The target is Immunity protein 35 from Flavobacteriales, and the sequence used here may represent a single domain of it.

Target sequence: MKEQALIEQVENYLLDSDTNFVKNSVRYVGVRENHVISNEKPKDYYFLNYDAVADENNQYSTQSYFVLIDKISKKISYILGPQSLEKIEDTE

The binding site consists mainly of β-strands and neighbouring loops, with both hydrophobic and charged side chains. The binder is a 68-residue miniprotein.

Starting binder sequence: SPRRRIRFFLKVFAAYKKKLAGLSSTEDILDFYLYALEIIKPYGAKAEAENPGEDNDYIDVSGVKELN

A model of the two together, with the target as the first chain:
Amino acid sequence: MKEQALIEQVENYLLDSDTNFVKNSVRYVGVRENHVISNEKPKDYYFLNYDAVADENNQYSTQSYFVLIDKISKKISYILGPQSLEKIEDTE
Amino acid sequence: SPRRRIRFFLKVFAAYKKKLAGLSSTEDILDFYLYALEIIKPYGAKAEAENPGEDNDYIDVSGVKELN
């Protein structure tokens, strides 16, 4: 999967979820293989990064977030922030 | 629609936030977030075991010396 396609996937997700992210901040970081996150089975993930506005009254106050995309399923699986880890689960 | 499960670190992370503010490299920030997750992992497991089926969005990490 091409890096730009992964960036667009994350951008679309952030837009659809009404996340207040910095425009054009989504970027590809890389792949980590056999990565353990939470208490779950190791998997290969694409890592992407975006910046989110931390204080709506100060647009220069931003925080880094990381998006983990399962390399096999191509689904966004986790969003990792400075004080949080979100697990993204689909309904069947 | 997707379901989400959210875990939060408690605000006792004053030293953590100060150290994080000194990092500028994307990889250093990522590794620091991952390091913090591993440190707090037993406290999250304890909260789930003590309050099964509860919403454990806040994890008490007041005993974590590495983050104080």

In the starting design, the binder's first strand pairs with the target backbone between Gln83 and Glu89, while its second helix covers target Phe47, Phe66 and Leu80. All structures and binding effects described here are computed predictions, not measurements. Each variant is made from and compared with the current lead, initially the starting design, and its mutations are carried forward only if it comes out ahead.

## Variant 1: Lys17→Ala and Leu34→Arg

Binder Lys17, in the first helix, has no stable target contact, whereas Leu34, in the second, rests against target His35 and Leu80. Changing them to alanine and arginine, respectively, puts the variant far behind in the prediction. No reliable bound arrangement emerges, so new contacts cannot be assigned. The likelier cause is Arg34, which brings a charge to a largely nonpolar contact.

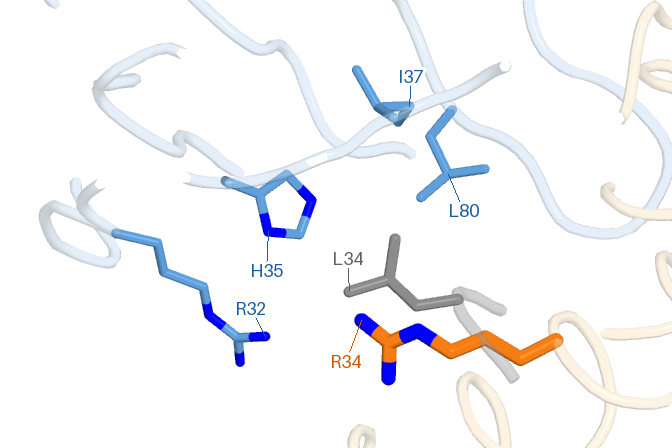
Binder Leu34→Arg laid onto the earlier design's pose, with the old side chain gray, the new one orange, and target Arg32, His35, Ile37 and Leu80 blue. Each close-up shows one of several predicted models, with close polar atoms joined by dashes; only those that persist from model to model count as bonds in the text.

## Variant 2: Lys17→Leu

Binder Lys17, which lacks a consistent target partner, now changes alone to leucine. The prediction is essentially unchanged. Leucine finds no lasting contact either, which supports the inference that position 34 caused the preceding loss.

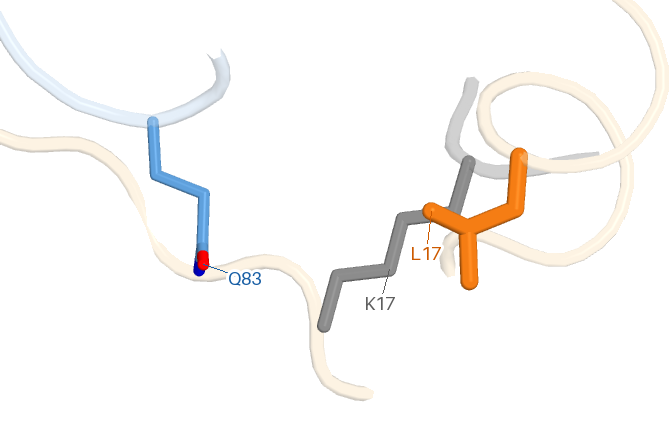
Binder Lys17→Leu, shown with target Gln83.

## Variant 3: Arg3→Asn and Leu30→Met

Asparagine replaces binder Arg3, whose backbone pairs with target Glu89, and methionine replaces Leu30, which lies against target Arg32, Phe47 and Phe66. This variant comes out level with the current lead. Asn3 keeps the backbone bond and touches target Thr91, while Met30 retains leucine's partners and adds target Val29. Both appear to preserve the existing interactions without adding much of value.

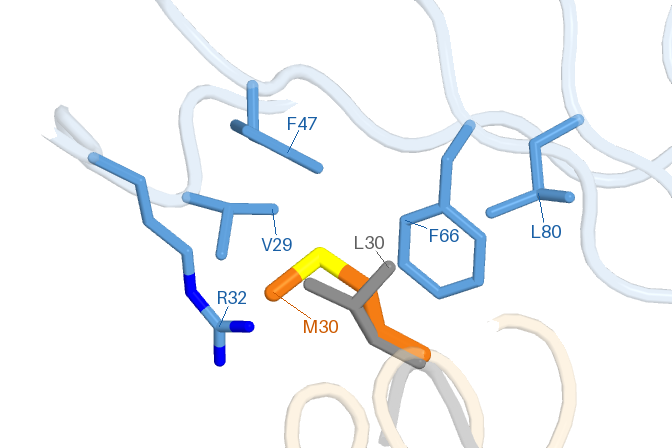
Binder Leu30→Met among target Val29, Arg32, Phe47, Phe66 and Leu80.

## Variant 4: Pro2→Arg

Pro2, in the binder's N-terminal loop, only grazes target Ile88, Glu89 and Asp90. Arginine here leaves predicted binding about the same. It settles against target Thr91, but a contact between two chain ends may be too mobile to matter.

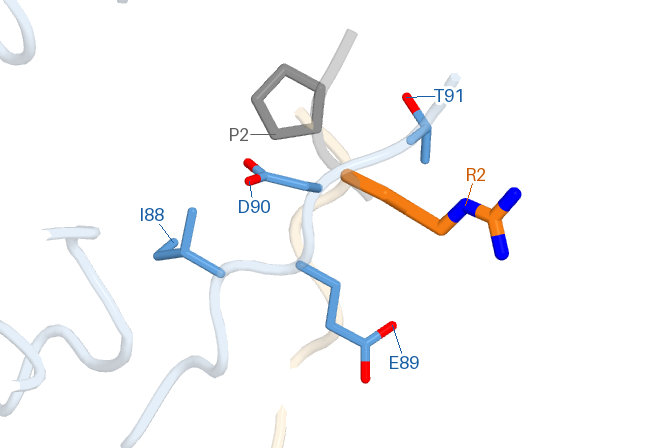
Binder Pro2→Arg beside target Ile88, Glu89, Asp90 and Thr91.

## Variant 5: Glu27→Gln

This mutation removes the charge from binder Glu27, a second-helix residue in marginal contact with target Val29 and Arg32. The variant comes out neither ahead nor behind. Gln27 hydrogen-bonds to target Arg32, perhaps trading a loose charge attraction for a polar contact of similar worth.

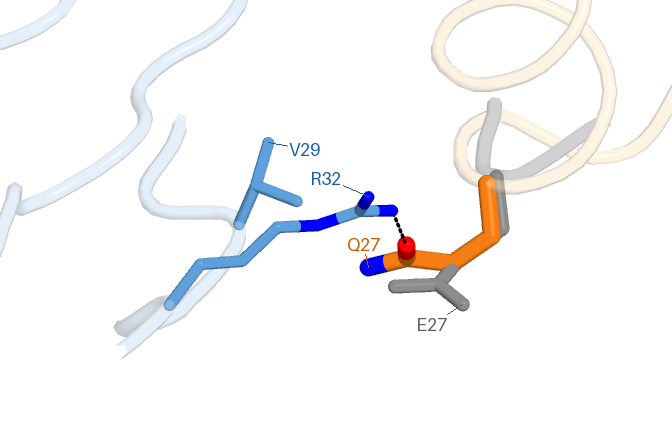
Binder Glu27→Gln near target Val29 and Arg32.

## Variant 6: Phe9→Val

Valine replaces Phe9, a binder strand residue that leans on target Gln83 and pairs with its backbone. The prediction shows no clear difference. Val9 scarcely reaches Gln83, but binder Arg3 gains a hydrogen bond to target Tyr13 and a salt bridge to Glu86, and binder Arg4 pairs with target Lys87. Adjustments along the strand may offset the local loss.

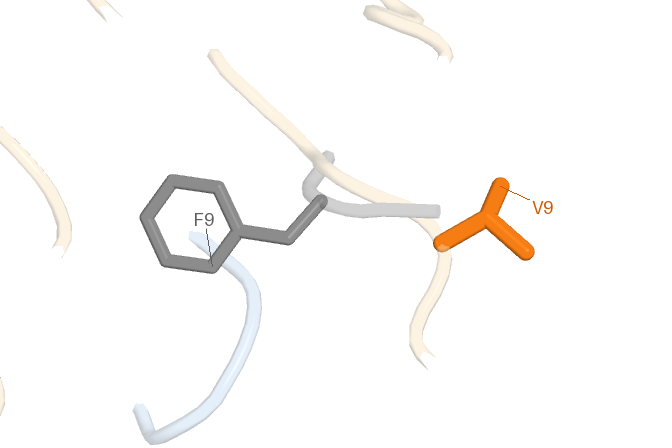
Binder Phe9→Val, with the old binder laid onto the new pose and no target residue close enough to draw.

## Variant 7: Gly44→Ile

Gly44, in the binder's second helix, makes no persistent target contact. With isoleucine there, the variant comes out ahead in the prediction and becomes the current lead. Ile44 lightly brushes target Leu85. Elsewhere, binder Pro2 gains backbone hydrogen bonding to target Thr91 and binder Arg3 meets target Lys75, while binder Phe8 and Leu37 lose some packing. The light touch hardly explains the gain; replacing a flexible glycine may also steady the helix.

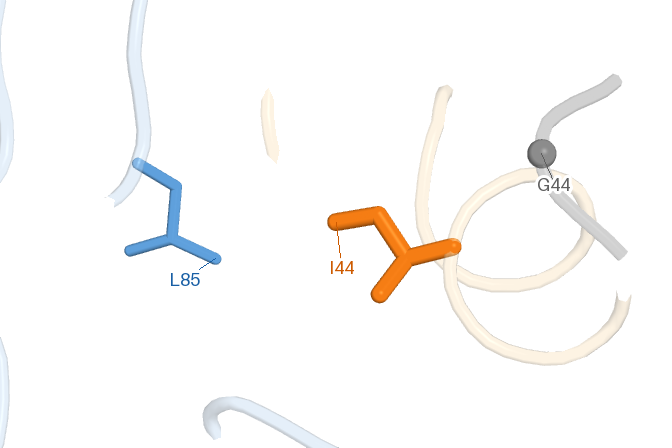
Binder Gly44→Ile beside target Leu85.

## Variant 8: Tyr16→Met and Leu30→Phe

Binder Tyr16 touches target Pro82 and hydrogen-bonds to its backbone, while binder Leu30 contacts target Arg32, Phe47 and Phe66. Substituting methionine and phenylalanine leaves the variant behind in the prediction. Met16 still touches Pro82 but loses the hydrogen bond, and Phe30 extends its reach to target Leu68 and Leu80. Either the missing bond or crowding by the larger ring could be responsible; more extensive contact need not mean a better fit.

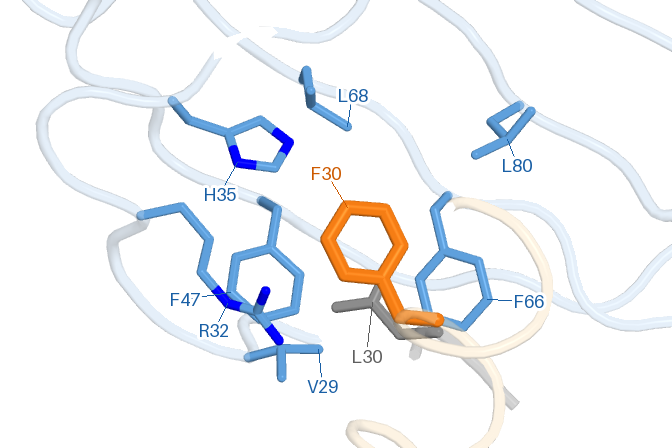
Binder Leu30→Phe amid target residues including Arg32, Phe47, Phe66, Leu68 and Leu80.

## Variant 9: Leu34→Asn

Binder Leu34, seated against target His35 and Leu80, becomes the similarly sized but polar asparagine. The variant comes out behind the current lead. Asn34 only skims target Arg32, His35 and Leu80, and binder Lys41 loses its packing against target Val36 and Ile37. This isolated change suggests that position 34 needs a nonpolar side chain to cover the surface beneath it.

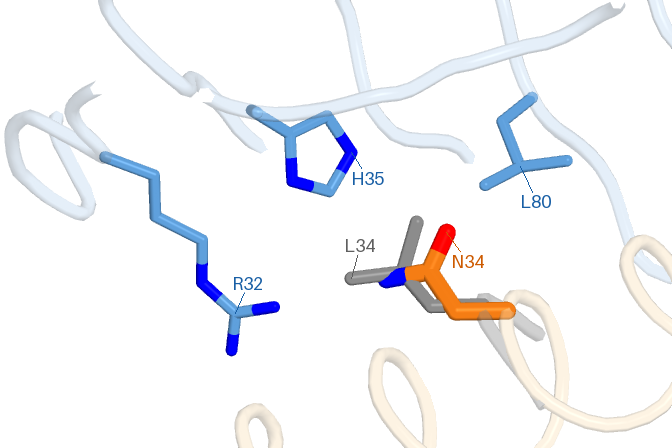
Binder Leu34→Asn facing target Arg32, His35 and Leu80.

## Variant 10: Lys41→Asn

Binder Lys41 lies along target loop residues Val36 and Ile37, hydrogen-bonding to the Val36 backbone. Shortening it to asparagine makes little difference to the prediction. Asn41 instead forms a backbone hydrogen bond with target Asn39, and the binder's strand gains contacts around target Gln83 to Leu85 as its N-terminus loses others. The lysine's interactions seem replaceable.

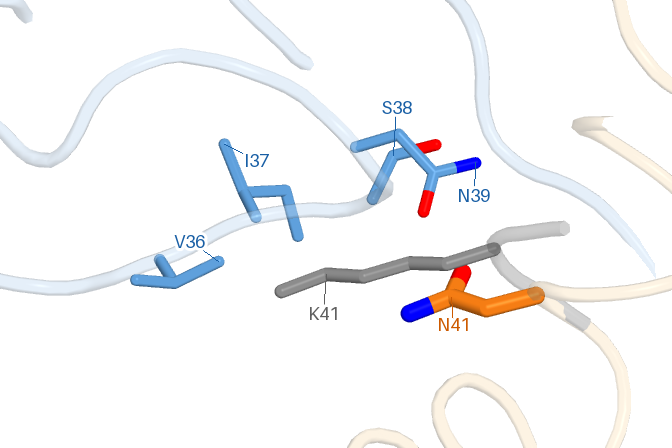
Binder Lys41→Asn alongside target Val36, Ile37, Ser38 and Asn39.

## Variant 11: Phe9→Met and Leu34→Pro

Methionine replaces binder Phe9, which touches target Ser84 in the current lead, and proline replaces binder Leu34 over target His35 and Leu80. In the prediction, the pair comes out far behind. The binder can no longer be placed with confidence. Since position 9 tolerated valine, proline is the stronger suspect: it removes leucine's reach and lacks the backbone amide hydrogen that a helix relies on.

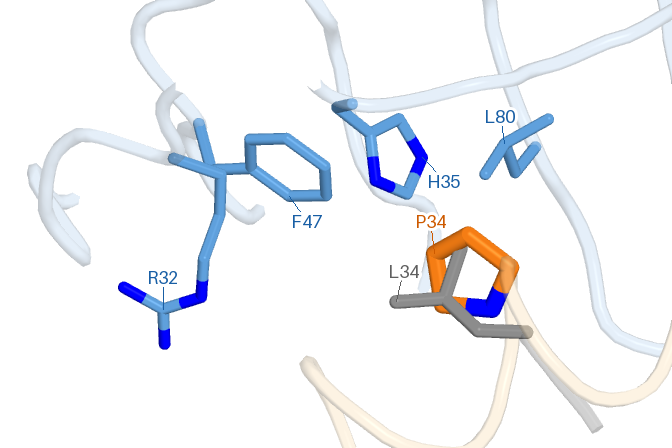
Binder Leu34→Pro, shown with target Arg32, His35, Phe47 and Leu80.

## Variant 12: Pro2→Asn

Binder Pro2, now hydrogen-bonded through its backbone to target Thr91, becomes asparagine. The two designs come out about even. Asn2 preserves that bonding and, like arginine earlier, suggests that side-chain identity matters little here.

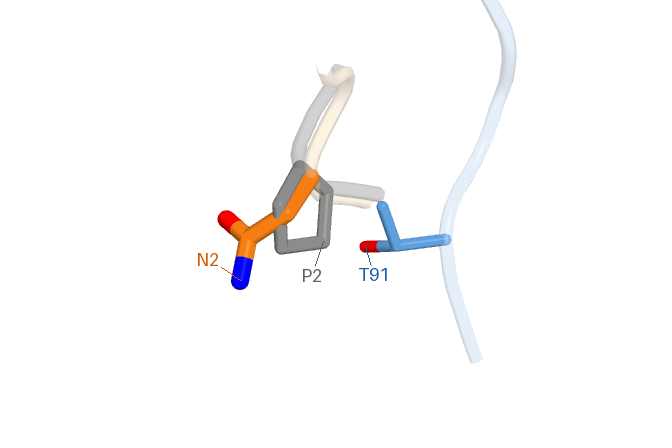
Binder Pro2→Asn next to target Thr91.

## Variant 13: Leu30→Gly and Asp57→Ile

Glycine replaces binder Leu30, which contacts target Arg32, Phe47 and Phe66, and isoleucine replaces Asp57, a residue of the binder's second strand without a steady target partner. The variant comes out far ahead in the prediction, and both mutations join Ile44 in the current lead.

Gly30 has only faint contact with target Phe47 and Phe66, and Ile57 has no lasting target contact. New packing appears along the first strand, where binder Arg5, Phe8 and Leu10 meet target Tyr13, Leu85 and Ser84, respectively, as binder Phe9 leaves Ser84. Removing leucine might let the binder settle differently, or isoleucine, which favors β-strands, might stabilize its fold. The local contacts do not explain the gain, and neither mutation can be credited alone.

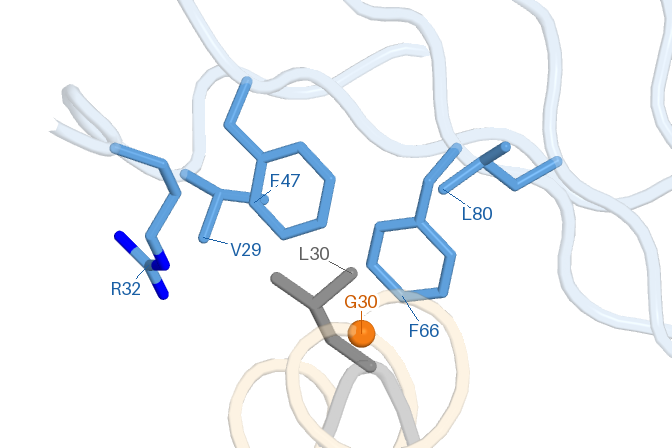
Binder Leu30→Gly opposite target Val29, Arg32, Phe47, Phe66 and Leu80.

## Variant 14: Ile6→Lys and Phe9→Tyr

Binder Ile6 pairs with the backbone of target Lys87, while binder Phe9 now just grazes target Gln83. With lysine and tyrosine in their places, the prediction holds steady. Both contacts persist, although binder Arg4 loses its salt bridge to target Glu89. The tolerance plausibly reflects pairing through main-chain atoms, which lysine can maintain.

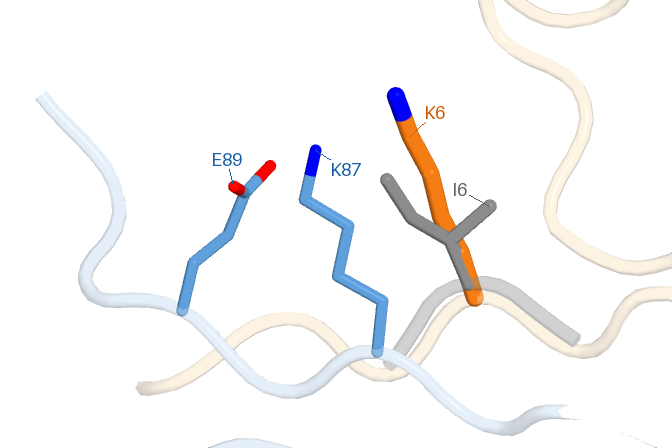
Binder Ile6→Lys near target Lys87 and Glu89.

## Variant 15: Ile6→Asp and Ile29→Tyr

Aspartate replaces binder Ile6, the backbone partner of target Lys87, and tyrosine replaces binder Ile29, which rests on target Phe66. The prediction places this variant far behind the current lead. The binder shifts, neither new residue holds a target contact, and binder Arg3, Arg4 and Arg5 lose interactions. Aspartate is a poor strand former and may be repelled by this acidic target edge, while tyrosine may be too bulky beside Phe66. Either could cause the displacement.

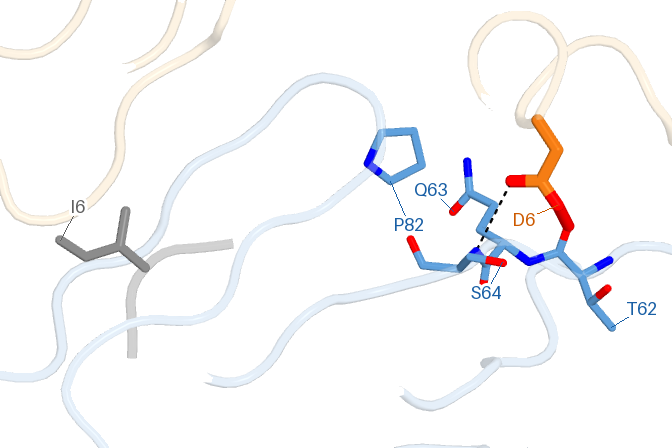
Binder Ile6→Asp, with the old binder laid onto the new pose and target Thr62, Gln63, Ser64 and Pro82 drawn.

## Variant 16: Tyr33→Leu

Binder Tyr33 covers target Phe66, Leu80, Gly81 and Pro82 and hydrogen-bonds to the backbone of target Ser64. A leucine here comes out level in the prediction. It retains contact with Phe66, Leu80 and Gly81, while binder Glu38 gains a hydrogen bond to target His35. Nonpolar coverage therefore seems more important than the tyrosine hydroxyl, although the new contacts may compensate.

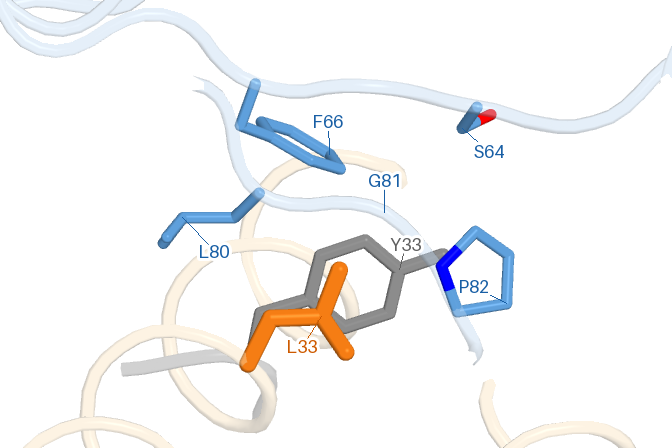
Binder Tyr33→Leu with target Ser64, Phe66, Leu80, Gly81 and Pro82.

## Variant 17: Arg7→Met and Tyr33→Glu

Binder Arg7, salt-bridged to target Glu86, becomes methionine, and binder Tyr33, on the patch around target Phe66 and Leu80, becomes glutamate. Together they come out far behind in the prediction. Met7 has no stable target contact, Glu33 keeps only Phe66, and binder Leu10 and Tyr16 lose their hydrogen bonds to target Gln83 and Pro82. Given that leucine was tolerated at position 33, placing a charge on this hydrophobic patch is a plausible cost, but the lost salt bridge may also contribute.

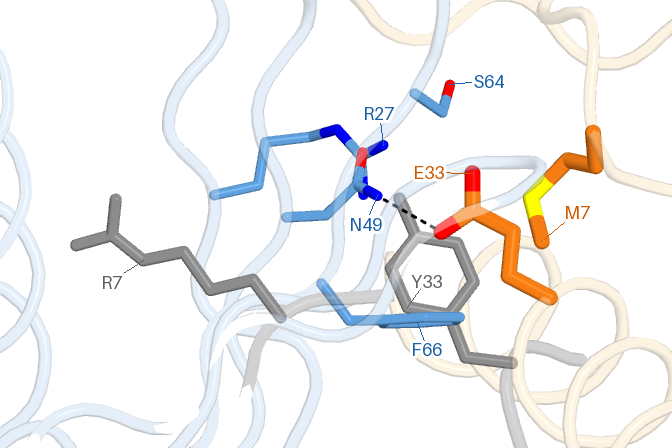
Binder Tyr33→Glu and Arg7→Met, with the old binder laid onto the new pose and target Arg27, Asn49, Ser64 and Phe66 drawn.

## Variant 18: Thr26→Trp and Ile29→Thr

Early in the binder's second helix, Thr26 touches target Asn49 and Phe66, and binder Ile29 also meets Phe66. Exchanging them for tryptophan and threonine puts the variant behind in the prediction. Trp26 lies against target Arg27 and Asn49 but leaves Phe66, which Thr29 still touches, and binder Arg5 loses its packing against target Tyr13. Poorer nonpolar coverage of Phe66, through either mutation, may account for the decline.

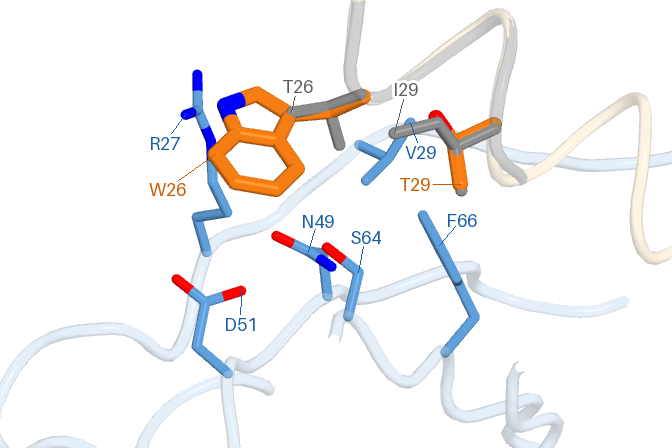
Binder Thr26→Trp and Ile29→Thr near target Arg27, Val29, Asn49, Asp51, Ser64 and Phe66.

## The resulting design

The best design overall is variant 13, which carries Leu30→Gly, Gly44→Ile and Asp57→Ile. It comes out far ahead of the start in the prediction, with a confidently modelled interface.

Final binder sequence: SPRRRIRFFLKVFAAYKKKLAGLSSTEDIGDFYLYALEIIKPYIAKAEAENPGEDNIYIDVSGVKELN

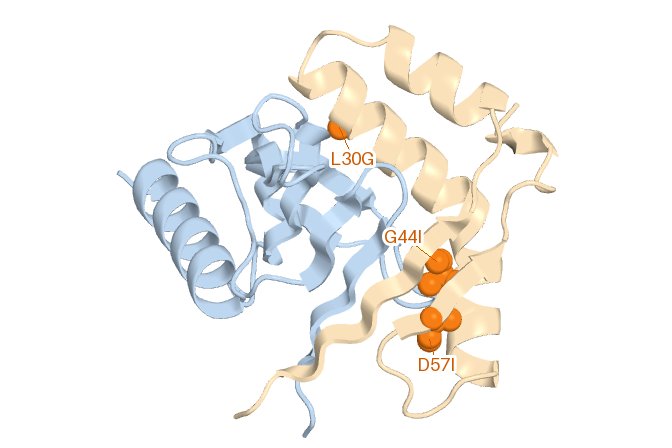
The whole final complex, with the target pale blue, the binder pale orange and the side chains that differ from the start as orange spheres.

The predictions favor a binder that pairs a strand with the target's edge, from Gln83 to Thr91, and lays a helix across its hydrophobic face. On the strand, binder Arg3, Arg4, Arg5 and Arg7 complement target Glu86, Glu89 and Asp90, though not every salt bridge appears necessary. Binder positions 2, 9, 17, 27 and 41 each tolerate substitution.

On the helix, the predictions favor leucine at binder position 34 against target His35 and Leu80, tyrosine or leucine at 33, and retention of Thr26 and Ile29 over target Phe66. Isoleucine is preferred to glycine at binder position 44, near target Leu85, while glycine at 30 is supported only together with isoleucine at 57. The clearest thing to avoid is a polar residue at 34, and probably a charge or proline there too. Paired mutations also argue, less decisively, against acidic residues at binder positions 6 and 33, bulky aromatics at 26, 29 and 30, and giving up the hydrogen bond from binder Tyr16 to target Pro82.